# Mutating a minibinder against a YdhG-like protein

Target, a YdhG-like domain-containing protein from Chitinophagaceae: MRGRVKSLHVKTIDEYIAAFPEPMQRVLSQIRETIHATAPPGVREAIRYSMPTFIFYGNLVHFAAFKHHIGFYPAPVGVEEFREELSGYRTGKGSVQFPLDEPMPLDLIARIVQYRVEQNRRNPTGNPPWYKPGIT

Starting binder, 91 residues: SVEETMEEARKTFEEAKKEFEEKLSKFKKGELTEKDMEILIEKIDAIIRVFVAIRAKTKSDKLTKLLAEQLWILYDMIMQIFAAIQKARNQ

The predicted pose of the binder on its target:
Amino acid sequence: MRGRVKSLHVKTIDEYIAAFPEPMQRVLSQIRETIHATAPPGVREAIRYSMPTFIFYGNLVHFAAFKHHIGFYPAPVGVEEFREELSGYRTGKGSVQFPLDEPMPLDLIARIVQYRVEQNRRNPTGNPPWYKPGIT
Amino acid sequence: SVEETMEEARKTFEEAKKEFEEKLSKFKKGELTEKDMEILIEKIDAIIRVFVAIRAKTKSDKLTKLLAEQLWILYDMIMQIFAAIQKARNQ
């Protein structure tokens, strides 16, 4: 029973992380801290699609814990700059798996976040950080 | 039962995958709107919520493994939809 995620009622990244055993909590916290260290001021946290989510001009990145890996979304699959670094991981068309039995590639995660920040600045999928809907 | 749950999960997943493939193709051809794709995201998200809940409750290793693989693919589908929308807006 311990260490199972009840994500139907998880509303924060704190709550998501707290639902896992200590070794997983460390990995999840490292990823969270790396994203905060990389993303500009104004990045926000959320839970979307039952995943830890970062928001900056729309959805920025997501990650989820699995038994043997971290899923990271989106991954820059098909981007030449990242081709060699991603070739060592299992990927979908916009996703990557980082195995838990290997060191977490925090430098790669940071560079993906930087790439995503620039994508969202150029082609926003959501409101800028200062925008608040419904205020007139 | 676990076996009945696994069969339902497989059926639900395959139906979602088929709808995703059809609608993504139509969207890329300009035959669907962003609103149509947002509705598809909501359907996929509803399935994700159900699968996450089942995974949290089950003690079956087989069901856990099945749902983990299906969830990873469902998340990837959502990312592909967002990428397609972003590309269309850039044009």

The target's site includes a strand surface (M51, H62, F66, Y73, Q97), loop residues Y49, S50 and R90 to S95, and a stretch from R116 to T125. The binder meets it with its second and third helices, and all mutations are in the binder. Every structure and binding outcome here is a computer prediction, not a measurement.

## 1. Y75F and M79E

Problem: Do Y75F and M79E leave predicted affinity intact?

Solution: No, it drops sharply, and no reliable pose emerges. On helix 3, Y75 originally rests against target M51, F66 and Y73, and M79 against target H62, Y73 and P74. Losing a hydroxyl or burying a charge could be responsible. The starting binder remains the best design so far.

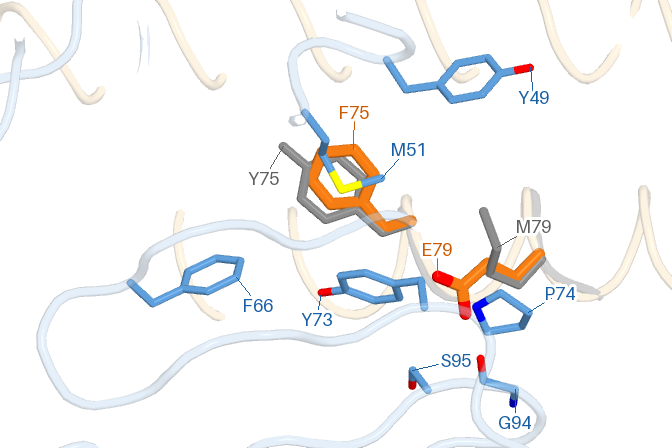
Y75F and M79E overlaid on the earlier pose near target M51, F66 and Y73, with old side chains gray, new ones orange and target residues blue. Each close-up shows one of several predicted models, with close polar atoms joined by dashes; the description keeps to bonds found in a majority of the models.

## 2. V52P and K57L

Problem: May I ask whether V52P with K57L is bad news for predicted binding?

Solution: Yes, very bad news. V52 only grazes target S50, K57 has no lasting contact, and the mutant cannot be placed with confidence. Proline may disrupt helix 2, though K57L could also contribute.

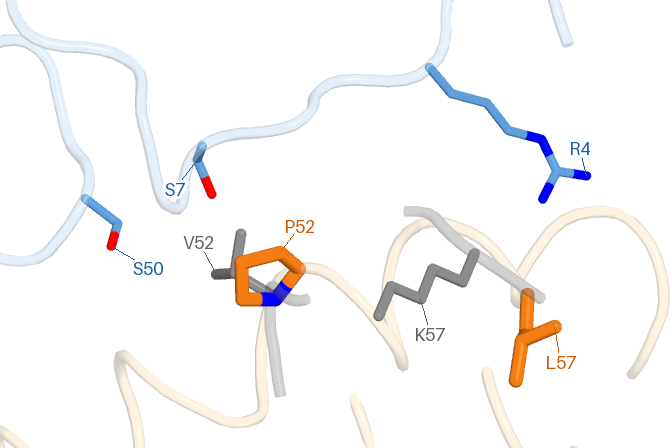
V52P and K57L overlaid on the earlier pose near target R4, S7 and S50.

## 3. A53I

Problem: Summarise the predicted binding consequence of A53I.

Solution: Greatly reduced binding, with no dependable pose. A53, on helix 2, just brushes target L8, and there may be too little room for a larger, branched side chain.

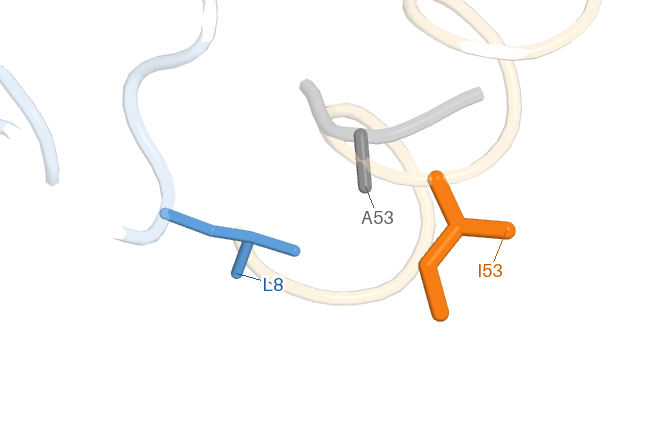
A53I overlaid on the earlier pose beside target L8.

## 4. R49V and W72M

Problem: Could you tell me whether R49V with W72M tends to improve or spoil predicted binding?

Solution: It spoils it badly, leaving the pose uncertain. Binder R49 skims target L8 and S50, while W72, on helix 3, covers target F66, R90 to G92, S95 and Q97. Either loss could matter.

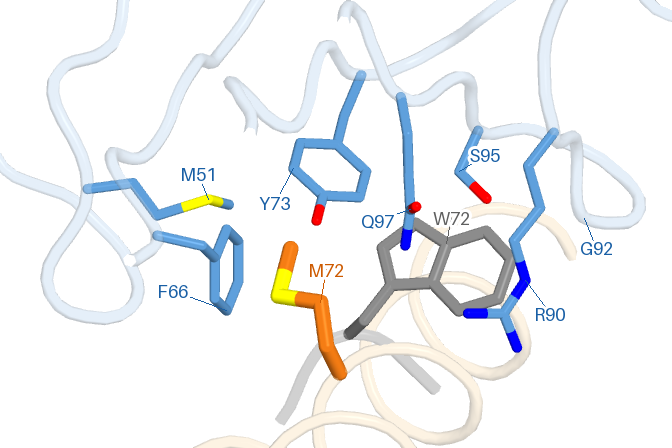
W72M overlaid on the earlier pose near target F66, R90 and Q97.

## 5. M79Y

Problem: Does M79Y preserve predicted affinity?

Solution: No, it falls steeply. Tyrosine keeps methionine's contacts with target H62 and P74 but loses target Y73. A flexible chain probably fits this spot better than a rigid ring.

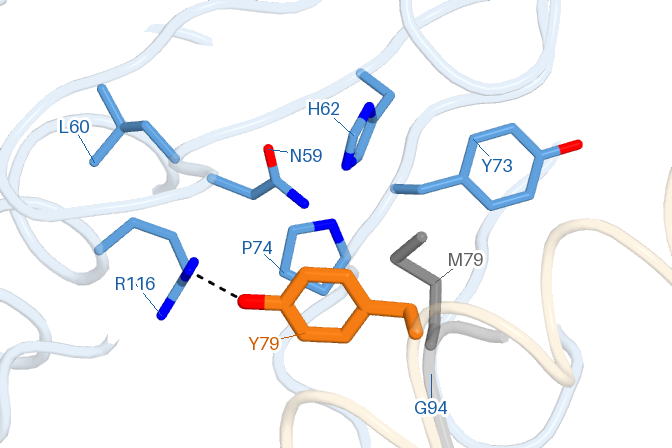
M79Y among target H62, Y73 and P74.

## 6. Q86M

Problem: Is Q86M bad news for predicted binding?

Solution: Yes, it is a large setback. Q86, late in helix 3, lies against target N123 and hydrogen-bonds to its backbone. Methionine touches target T125 instead and cannot replace that bond, suggesting a need for a polar group here.

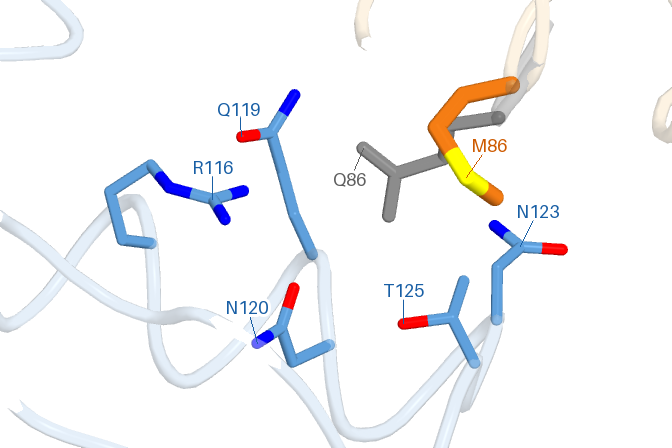
Q86M near target N123 and T125.

## 7. W72L

Problem: Sum up the predicted effect of W72L on binding.

Solution: Enhanced binding. Leucine keeps target F66 and Q97, adds target H69 and lets go of the target's R90 to S95 loop. Binder E69 loses its salt bridge to target R90, while binder Q86 gains a hydrogen bond to target N120. The smaller side chain may let the helix settle differently. This mutant becomes the best design so far.

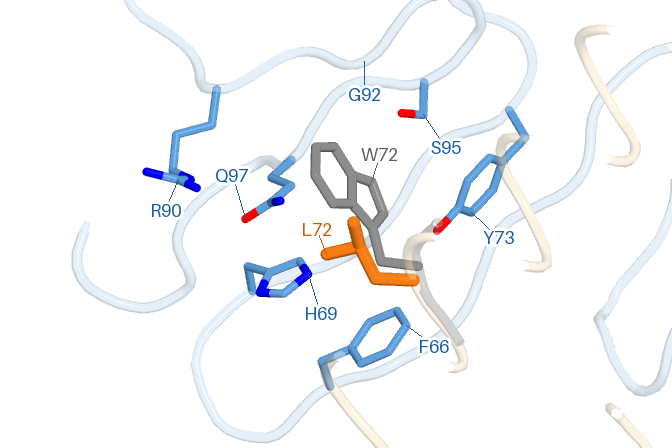
W72L near target F66, H69, R90 and Q97.

## 8. V52T and A53V

Problem: Would you say V52T with A53V improves or spoils predicted binding?

Solution: It spoils it severely. T52 grazes target L8 as well as S50, and V53 sits against target L8 as alanine does. These similar contacts do not explain the loss, though both new residues are poorer helix formers than alanine.

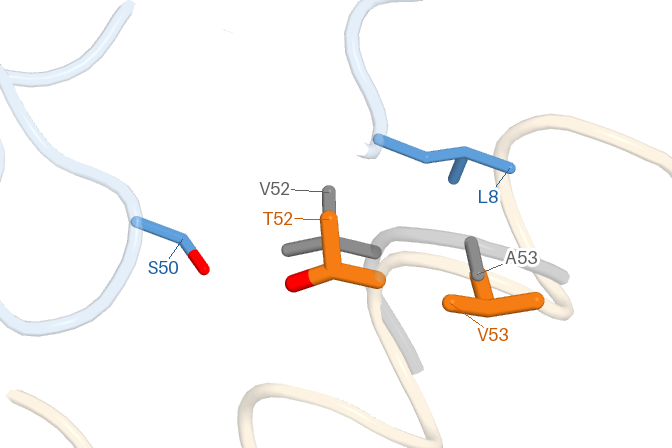
V52T and A53V beside target L8 and S50.

## 9. E38F

Problem: Does predicted affinity stay intact with E38F?

Solution: No, it drops a long way, and the pose becomes unreliable. E38, on helix 2, has no stable contact with the target, so contacts offer no explanation.

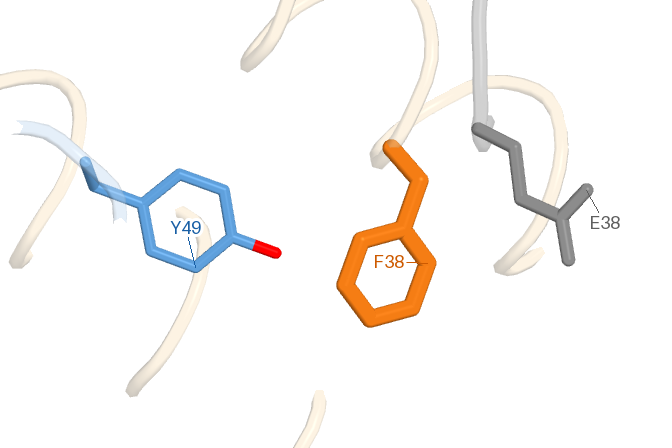
E38F shown with target Y49.

## 10. I41E

Problem: May I ask whether I41E is bad news for modelled binding?

Solution: Yes, very bad news, with no convincing pose. I41, on helix 2, presses against target Y49. A charged carboxylate is probably a poor substitute for hydrocarbon beside that ring.

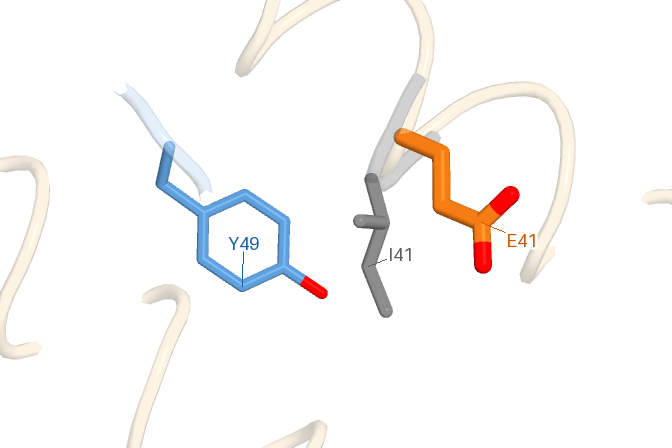
I41E overlaid on the earlier pose beside target Y49.

## 11. I78H

Problem: Summarise what I78H does to predicted binding.

Solution: Greatly reduced binding, without a trustworthy pose. I78 meets target Y49 from helix 3, and the more polar histidine may disturb the nonpolar packing around it.

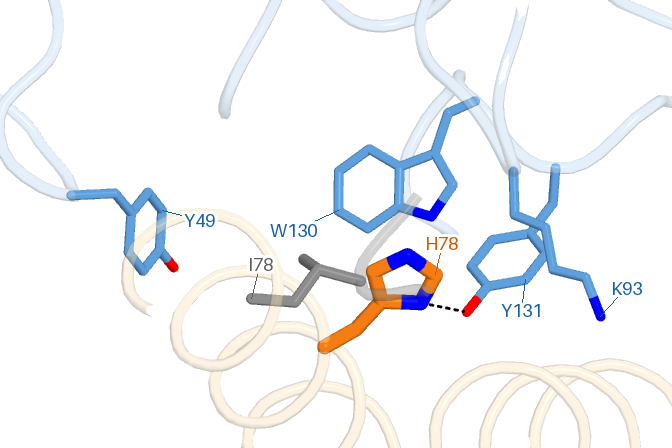
I78H shown with target Y49, K93, W130 and Y131.

## 12. Y75R

Problem: Could you let me know whether Y75R tends to improve or spoil predicted binding?

Solution: It improves it. Arginine gives up target F66, keeps target M51 and Y73, and adds hydrogen bonds to the backbone of target Y49 and S50. Binder L72 also picks up target Y73. Arginine's long stem seems to preserve packing while its tip reaches backbone oxygens. The best design so far now carries W72L and Y75R.

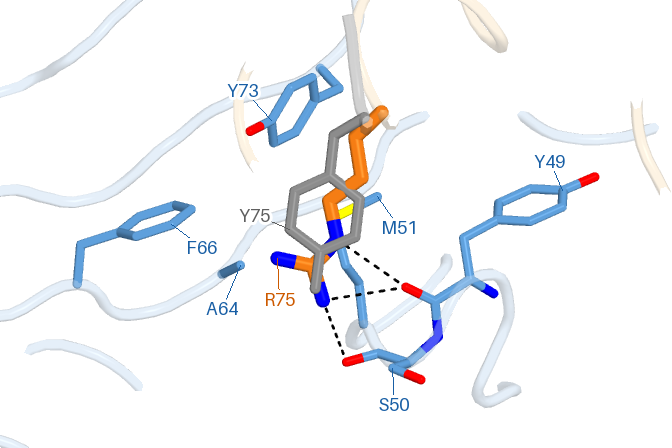
Y75R among target Y49, S50, M51 and Y73.

## 13. D45Y

Problem: Does D45Y leave computed affinity intact?

Solution: No, it falls heavily, and no reliable pose is found. D45, on helix 2, lies against target Y49, where a bulky ring may cause crowding.

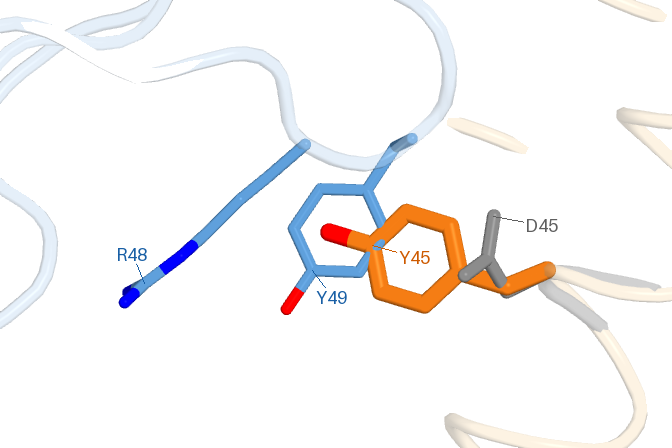
D45Y overlaid on the earlier pose near target R48 and Y49.

## 14. R75I

Problem: Is R75I bad news for predicted binding?

Solution: Yes, the loss is large and the pose uncertain. Isoleucine cannot form arginine's hydrogen bonds to the backbone of target Y49 and S50, and may be too short to cover target M51 and Y73.

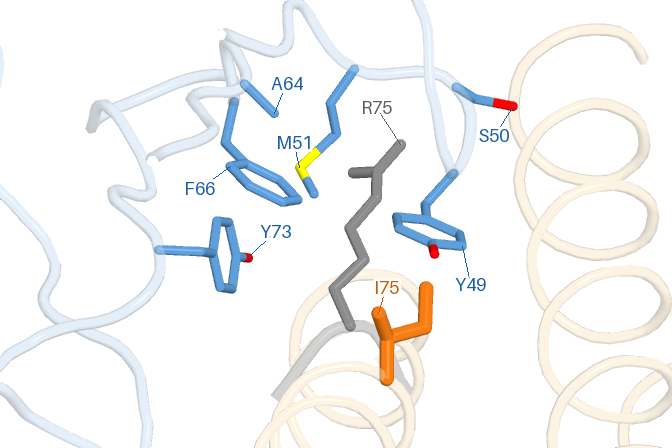
R75I overlaid on the earlier pose near target Y49, S50, M51 and Y73.

## 15. E38F and L72W

Problem: Summarise the predicted binding consequence of E38F with L72W.

Solution: Enhanced binding. F38, like E38, makes no lasting target contact. W72 leaves target F66, keeps Y73 and Q97, covers R90 to G92 and hydrogen-bonds to S95. Binder E69 regains its salt bridge to target R90, while binder M79 loses target G94.

Both mutations are carried forward in the best design so far. Earlier, E38F alone fares badly and leucine beats tryptophan, but with tyrosine at position 75. R75 may change what fits nearby, though neither mutation can be credited separately.

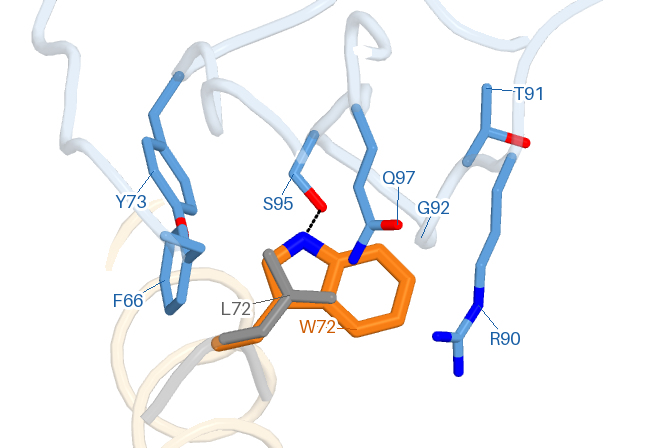
L72W near target Y73, R90, S95 and Q97.

## 16. K35E and A53D

Problem: Would you say K35E with A53D improves or spoils predicted binding?

Solution: It spoils it badly. Position 35, on helix 2, has no steady target contact before or after. D53 still touches target L8, and a charge against leucine is a plausible cost, though K35E may share the blame.

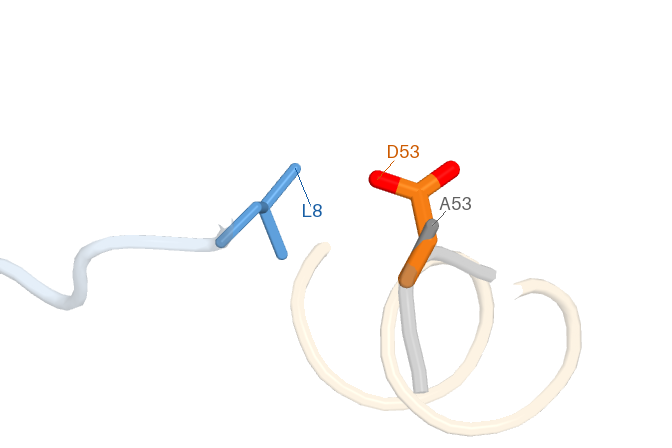
A53D beside target L8.

## What this target wants

The best design overall is mutant 15, which differs from the start by E38F and Y75R. It has a confidently modelled interface and is predicted to bind far better.

Final binder: SVEETMEEARKTFEEAKKEFEEKLSKFKKGELTEKDMFILIEKIDAIIRVFVAIRAKTKSDKLTKLLAEQLWILRDMIMQIFAAIQKARNQ

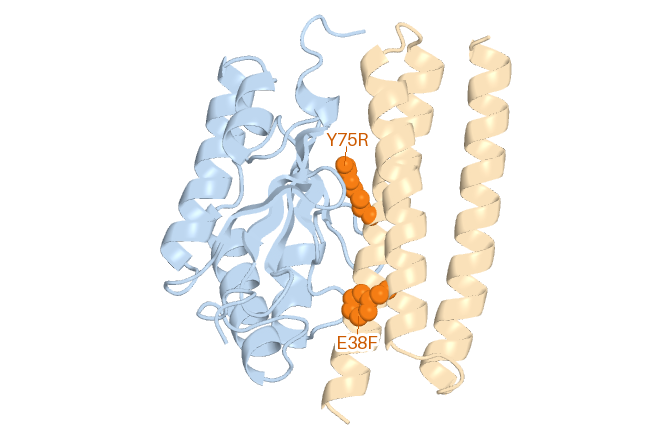
The final complex, with target pale blue, binder pale orange and side chains that differ from the start as orange spheres.

The predictions favor surrounding target Y49 with nonpolar binder residues I41, I48, I78 and F82, plus the compact D45. Along helix 3, they favor arginine at 75 to reach the target backbone, flexible methionine at 79 against target H62, Y73 and P74, and glutamine at 86 for hydrogen bonds around target R116 to N123.

Binder W72 and D76 hold the target's R90 to S95 loop, supported by the E69 salt bridge, although the preference at 72 appears to depend on context. Alanine at 53 suits target L8, since every mutant enlarging it fares much worse, alone or paired.

The predictions disfavor polar replacements at 41 and 78, tyrosine at 45 or 79, and nonpolar replacements that remove the hydrogen bonds at 75 and 86.